A minibinder for a calycin-like protein

The starting design was a 63-residue helical minibinder that rested its first and third helices against a calycin-like domain-containing protein from Bacteroides heparinolyticus. All structures and outcomes here were model predictions, and none was tested by experiment.

Target: MIPAAKSIAGSYKGDIKCVVGKSESTFENIAFSLAAPNDATVDITVGTFGNPPMAVPAFTVKGVKVTGTDGAYALPATEFSGTTDAGKKYSGTLQGTFAQEKLIVQIKLQYGAMPMPLICTFTGMKQK

Starting binder: NQAIINAFLYFGQNYEDADDKTAEYIFRYALKVVDQLEDEEEKEMYKKKLKEFVREIKEKRRQ

Predicted complex (target, then binder):
Amino acid sequence: MIPAAKSIAGSYKGDIKCVVGKSESTFENIAFSLAAPNDATVDITVGTFGNPPMAVPAFTVKGVKVTGTDGAYALPATEFSGTTDAGKKYSGTLQGTFAQEKLIVQIKLQYGAMPMPLICTFTGMKQK
Amino acid sequence: NQAIINAFLYFGQNYEDADDKTAEYIFRYALKVVDQLEDEEEKEMYKKKLKEFVREIKEKRRQ
């Protein structure tokens, strides 16, 4: 039996739907990368999304727990914070599910001095 | 429609480090985008959030 974190590790491509209040937009062909440094957690690198110059740069959420067995996994909510390479502070919560090679991740993102958080939903397929 | 999302990302990206003149421009730009909405309830919600946030920042800077 392959451990849960190792089972979902890999590269993903898909769409991210972003919401502020009732306003929404979808950005396509976004990359998520999941690294499994151990059997129980993944580090998730969220690829940049949005339209330059208003794009969110890539960032990594470390220590995301992975639970479940037999091809159906959950990522319980993980709180995160950090600073981008450009010095912009961010924070939020990440959670998700995996089944049938499809990853769904919901992120509540406070990016810099935003008056309201950005609610993002990534839906992507594991890449070979 | 991405207009609101872009306005709020622009705000988040630039407001904190802006001088007073630029900060005023950023706030007015966000309000302008919000004013174009048809839904009055939604419009008032965004205006409230923007105003509350700016007031909070100004209070912090009053040192």

Helix 1 lay across the target's strands and loops, touching Val20, Met54 and the loop from Ala113 to Met116, while helix 3 met that loop and the turn around Lys22. Each trial altered the baseline, the best design so far.

We begin with Gly12→Ala in helix 1, where glycine hydrogen-bonded, backbone to backbone, with the target's Ala113. In this variant, the predicted interaction was greatly weakened. No reliable pose emerged, perhaps because a methyl group crowded this close approach.

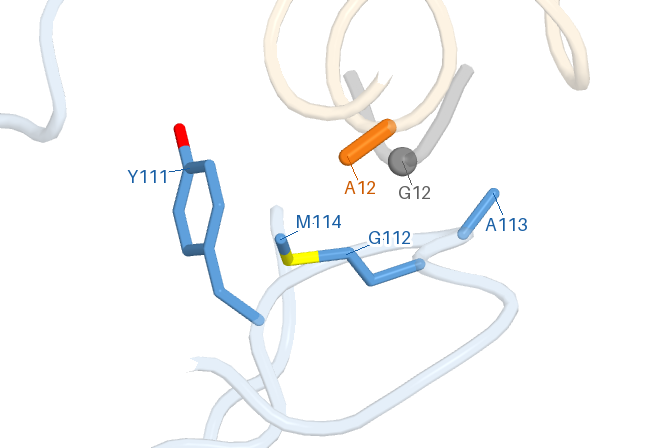
Gly12→Ala beside target Tyr111, Ala113 and Met114, with the old side chain gray, the new orange and the target blue. In every panel, a dashed line is a polar contact in that particular model; the text follows the consensus of the predictions, so the two can differ.

Trial 2 paired Phe11→Tyr with Phe53→Trp. Both phenylalanines touched the target's Pro115, and Phe53 also covered Ala113 and Met114. With these replacements, predicted recognition deteriorated sharply. The model could not place the binder confidently; either larger ring may have overfilled the space.

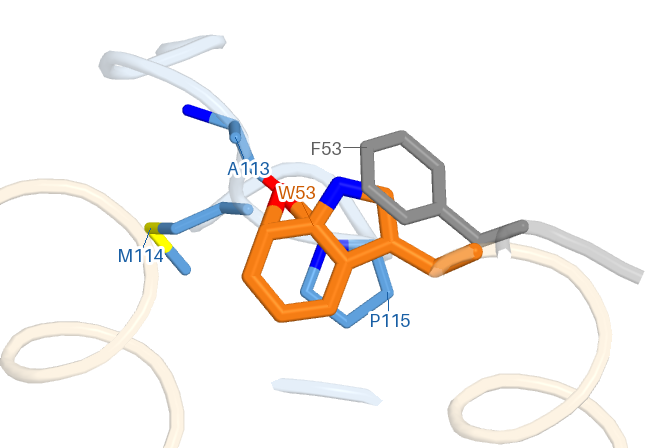
Phe53→Trp beside target Ala113, Met114 and Pro115.

Trial 3 made Glu42→Trp and Lys49→Leu in helix 3. Glu42 grazed the target's Lys22 and Ser23, and Lys49 lay against Met116. With both present, the modelled hold loosened greatly. No dependable pose remained to explain why.

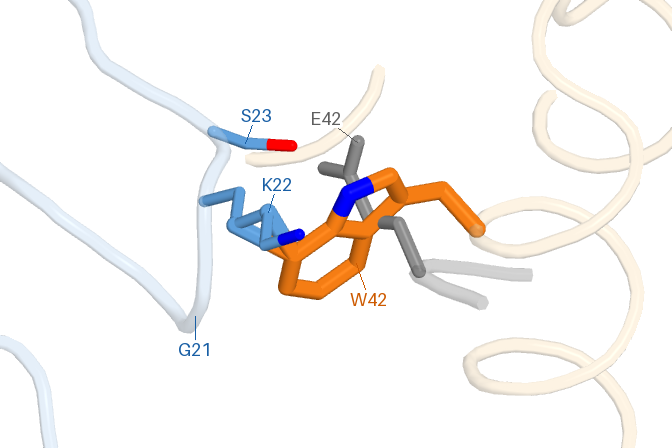
Glu42→Trp near target Gly21, Lys22 and Ser23.

Trial 4 combined Leu9→Val, Tyr15→Ile, Glu42→Asn and Tyr46→Leu. Leu9 touched the target's Met54, Val56 and Met114, Tyr15 had no steady partner, and Glu42 grazed the turn, where Tyr46 hydrogen-bonded to Val20, Lys22 and Ser23. The direction of predicted binding was upward, and this became the baseline.

Val9 met the target's Met54, Ala55, Val56 and Tyr111, while Ile15 and Leu46 made only glancing contact. Asn42 hydrogen-bonded to Ser23 and the Lys22 backbone, apparently taking over part of the tyrosine's role, though no replacement could be credited alone.

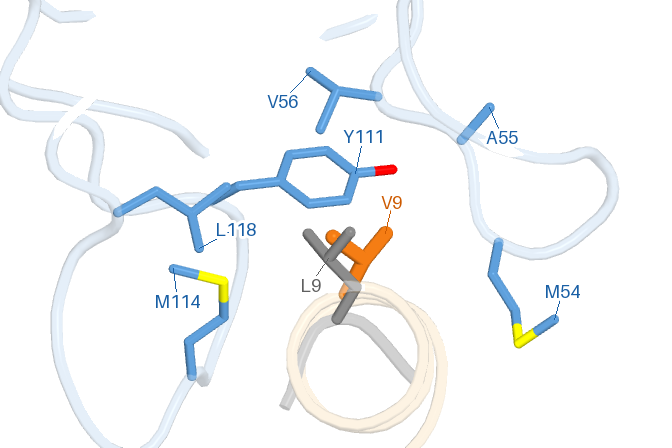
Leu9→Val among target Met54, Ala55, Val56 and Tyr111.

Trial 5 was Phe53→Lys, removing the ring that covered the target's Ala113, Met114 and Pro115. The computed interaction was much weakened. There was no trustworthy pose, possibly because nothing made up for the lost hydrophobic cover.

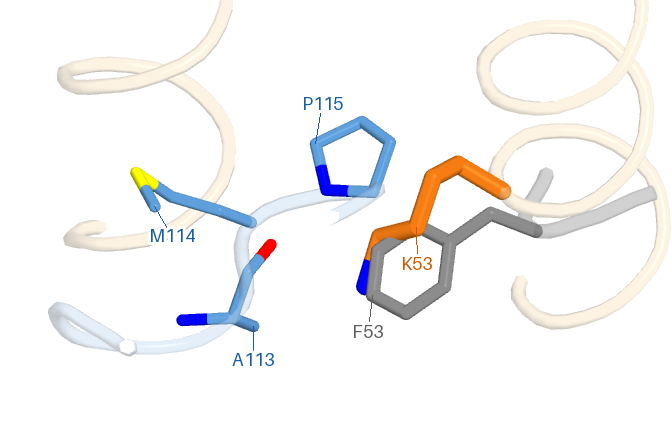
Phe53→Lys, laid onto the earlier pose, beside target Ala113, Met114 and Pro115.

Trial 6 made Ile5→Phe in helix 1, where isoleucine by then touched the target's Cys18, Val19, Val20, Ser25, Phe27 and Leu118. Predicted recognition improved, and the replacement was carried forward. The ring gave up both valines but reached Phe49 and Gly50, probably filling this largely hydrophobic hollow better. Nearby, the binder's Gln13 gained a hydrogen bond to the target's Tyr111.

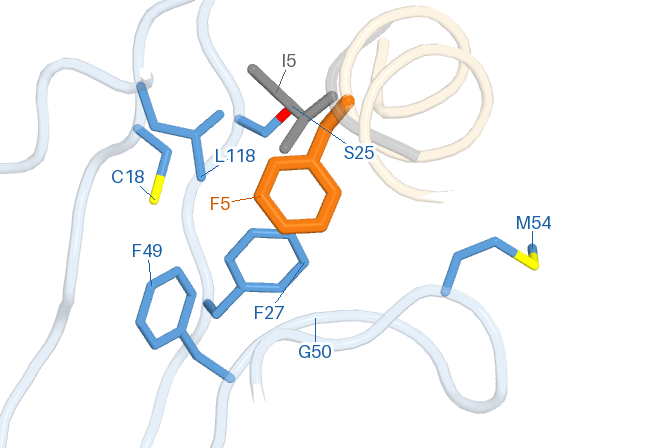
Ile5→Phe among target Cys18, Phe27, Phe49, Gly50 and Leu118.

Trial 7 paired Met45→Glu with Lys49→Ala, whose original side chains rested on the target's Gly21 and Met116, respectively. The modelled hold stayed about the same, and the baseline stood. Both new residues only brushed the target, suggesting that the old contacts contributed little.

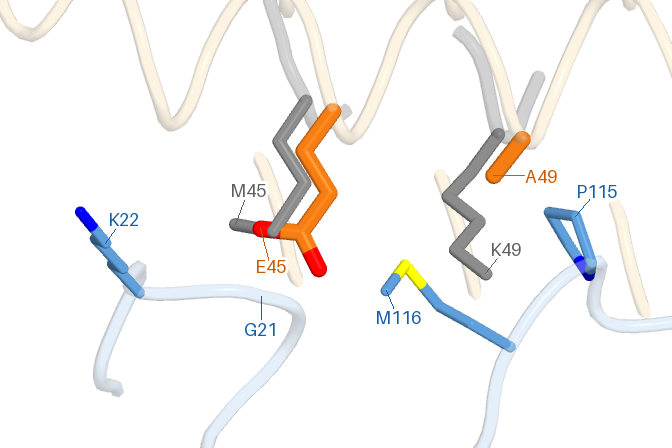
Met45→Glu and Lys49→Ala near target Gly21, Pro115 and Met116.

Trial 8 combined Asn6→Met, Tyr10→Ile, Glu16→Trp and Glu41→Tyr. Asn6 hydrogen-bonded to the target's Asn51, Tyr10 touched Met54, Glu16 touched Ala113, and Glu41 formed a salt bridge with Lys22. Predicted binding went steeply downward. No credible pose was found; losing those polar partnerships may have contributed.

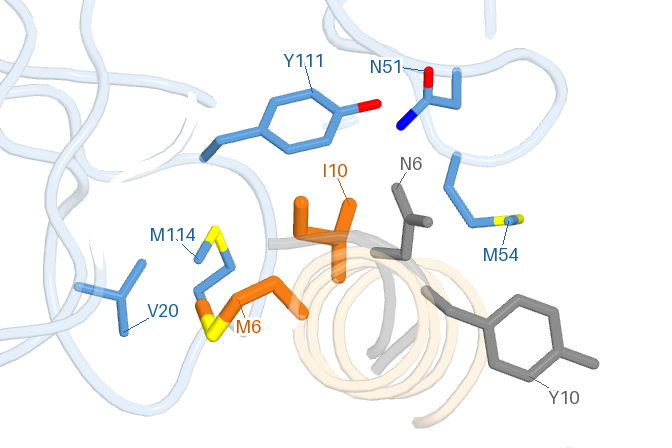
Asn6→Met and Tyr10→Ile, laid onto the earlier pose, near target Asn51 and Met54.

Trial 9 made Asn6→Val, Gly12→Leu, Met45→Trp and Leu46→Met. The first two originals hydrogen-bonded to the target's Asn51 and Ala113, while Met45 touched Gly21 and Leu46 touched Val20 and Met116. In this variant, the predicted interaction was far weaker. The pose became uncertain, and leucine in glycine's tight space was one plausible cause.

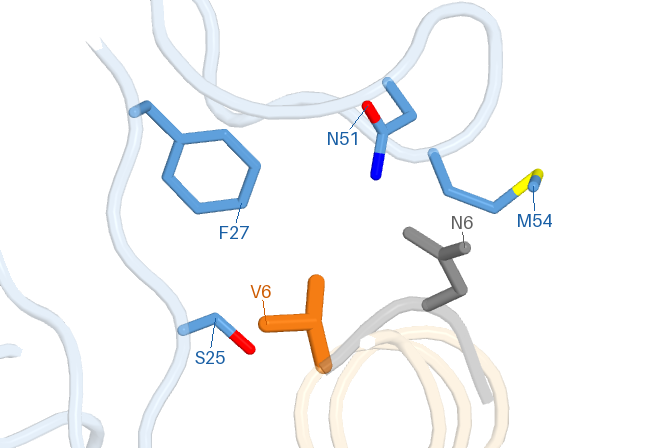
Asn6→Val, laid onto the earlier pose, near target Asn51 and Met54.

Trial 10 revisited Phe53→Lys, now with Phe5 in the binder and the old ring still covering the target's Ala113 to Pro115. Computed recognition deteriorated severely. Again no reliable pose emerged, so Phe5 apparently could not compensate.

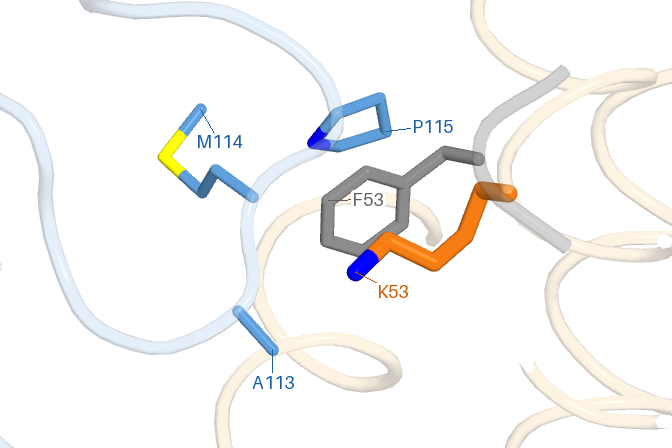
Phe53→Lys, overlaid on the earlier pose, against target Ala113, Met114 and Pro115.

Trial 11 joined Gly12→Ala and Phe53→Lys, at the backbone bond to the target's Ala113 and the ring over that same loop. With both present, the predicted hold tightened, giving a new baseline.

Ala12 kept the backbone bond and nestled against the target's Tyr111 and Met114, while Lys53 touched only Pro115. The binder's Phe8 also reached Met114, and Phe11 reached Ala113. Why did the pair help when each alone had hurt? Perhaps removing the ring let the loop accommodate the methyl, which in turn replaced lost packing. However, Ala12 alone had been tried only in the starting design, so this coupling remained an inference.

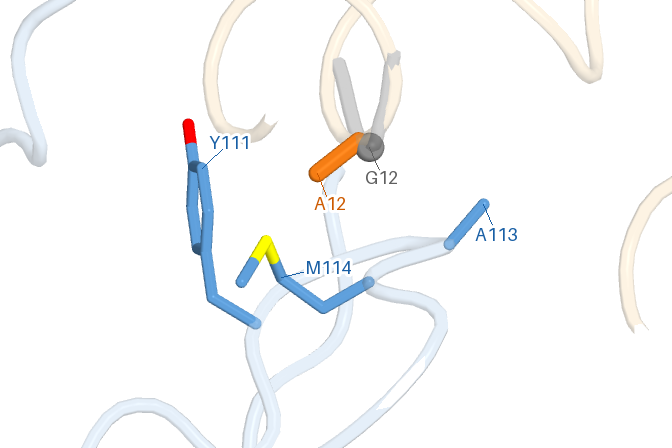
Gly12→Ala against target Tyr111, Ala113 and Met114.

Trial 12 was Asn42→Asp, where asparagine hydrogen-bonded to the target's Ser23 and Lys22 backbone. Predicted binding moved in neither direction appreciably, and asparagine stayed. Aspartate kept only the backbone bond, and the binder's Glu41 lost its salt bridge while Asp39 gained contact with the target's Lys22. This edge seemed to tolerate rearrangement.

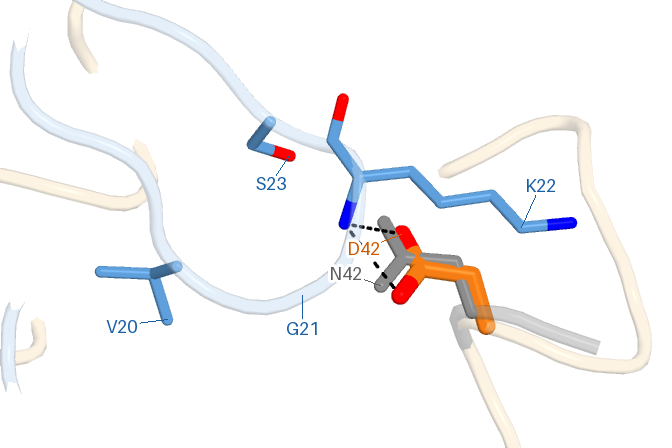
Asn42→Asp beside target Gly21, Lys22 and Ser23.

Trial 13 combined Phe5→Leu, Asn6→Glu, Leu46→Ile and Lys53→Met. Phe5 filled the target's hollow, Asn6 bonded to Asn51, Leu46 touched Val20 and Met116, and Lys53 touched Pro115. The modelled interaction was greatly weakened. Glu6 kept the hydrogen bond and Met53 added the target's Ala113, but Leu5 no longer reached Phe49 or Gly50, and Ile46 merely grazed Met116. Thinner hydrophobic packing was a likely cause.

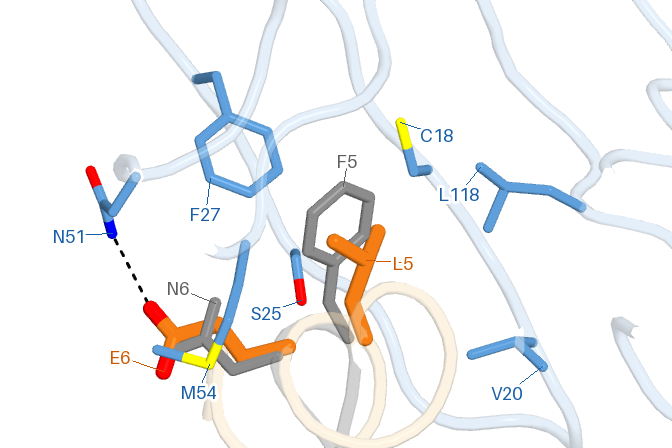
Phe5→Leu and Asn6→Glu near target Cys18, Phe27, Asn51 and Leu118.

Trial 14 paired Val9→Trp with Glu16→Ile. Val9 lay on the target's Met54 and Ala55, and Glu16 on Ala113. Predicted recognition deteriorated markedly. Ile16 kept its contact, and Trp9 reached the target's Val56, Tyr111 and Leu118 and hydrogen-bonded to the Ala55 backbone. Yet the binder's Gln2 lost its bond to Asn51, and Phe5 lost Ser25 and Gly50, suggesting that the bulky ring displaced helix 1.

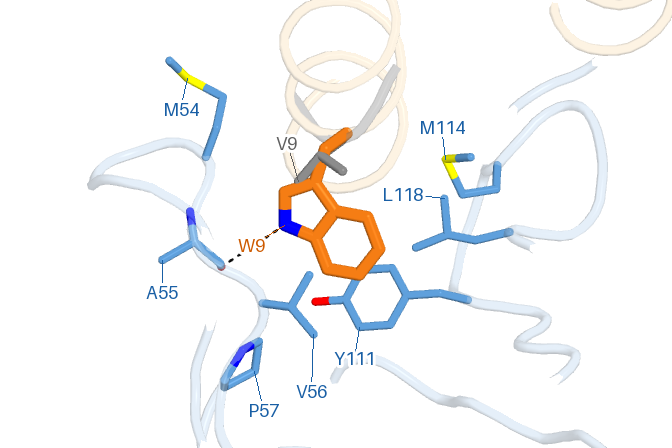
Val9→Trp among target Met54, Ala55, Val56, Tyr111 and Leu118.

Trial 15 made Phe5→Arg, Asn6→Phe, Phe8→Met and Asn42→Ser. Phe5 occupied the target's hollow, Phe8 covered Val20, Met114 and Pro115, and the asparagines bonded to Asn51 and the Lys22 turn. With these present, the computed hold loosened drastically. No convincing pose resulted; a charge in the hydrophobic hollow was one suspect.

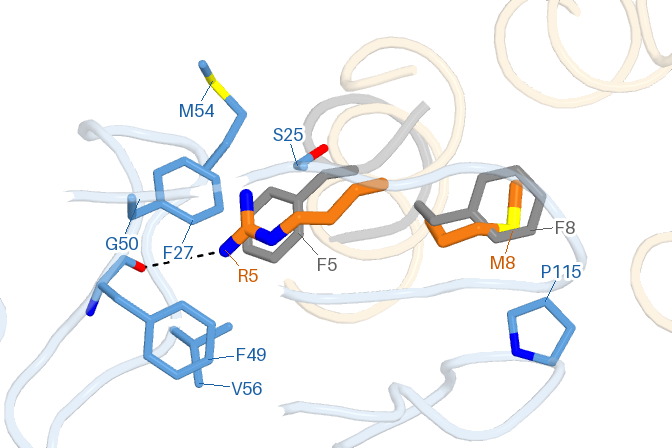
Phe5→Arg and Phe8→Met near target Phe27, Phe49, Met54 and Pro115.

Trial 16 combined Gln2→Thr, Asn6→Trp, Gln13→Met and Leu46→Phe. Gln2 hydrogen-bonded to the target's Thr26 and Asn51, Asn6 to Asn51, and Gln13 to Ala55, Tyr111 and Lys88, while Leu46 touched Val20 and Met116. Predicted binding headed far downward. Trp6 kept its bond and Phe46 added the target's Gly21, but Thr2 lost its hydrogen bonds and Met13 kept only its backbone bond to Lys88. Ala12's bond to Ala113 also vanished. Extra packing apparently could not replace this polar network.

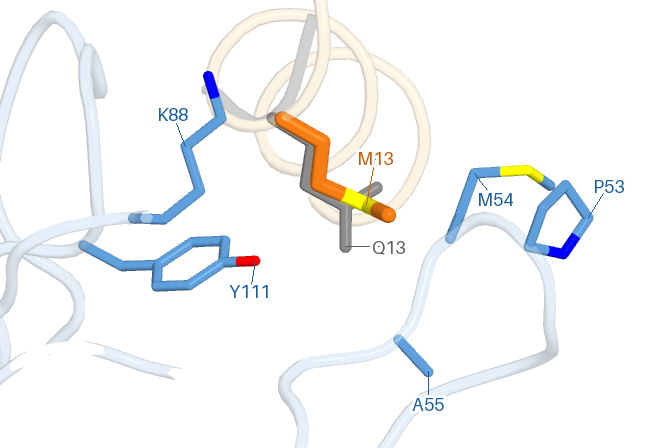
Gln13→Met near target Ala55, Lys88 and Tyr111.

The best design overall came from trial 11, with a confidently modelled interface and far better predicted binding than the start. It carried Phe5, Val9, Ala12, Ile15, Asn42, Leu46 and Lys53.

Final binder: NQAIFNAFVYFAQNIEDADDKTAEYIFRYALKVVDQLEDEENKEMLKKKLKEKVREIKEKRRQ

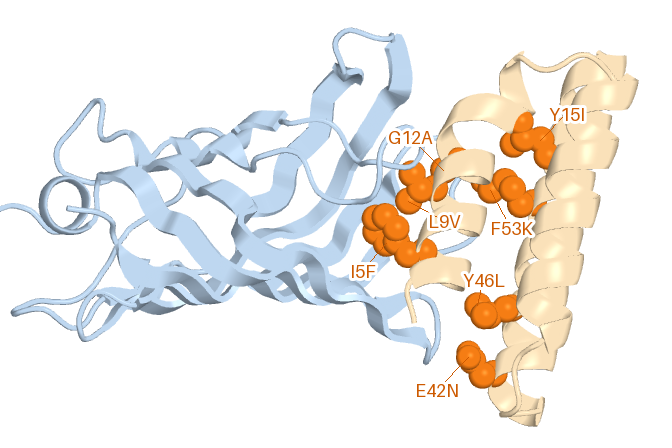
The final complex, target pale blue and binder pale orange, with changed side chains as orange spheres.

So what did this target want? The predictions favored an interface carried by helix 1: an aromatic ring at binder position 5 in the hollow by the target's Phe27 and Phe49, a compact hydrophobic residue at 9, and alanine at 12 against the Ala113 loop, accompanied by lysine at 53. The best models also kept Phe8 and Phe11 on that loop, and hydrogen-bonding amides at 2, 6 and 13, though none was tested singly. On helix 3, they accepted asparagine or aspartate at 42 beside Leu46, and were tolerant at 45 and 49 when glutamate and alanine came together.

The predictions argued against variants with large side chains at 9 or 12, leucine or arginine at 5, or hydrophobic residues in place of those amides, and against adopting Ala12 or Lys53 alone.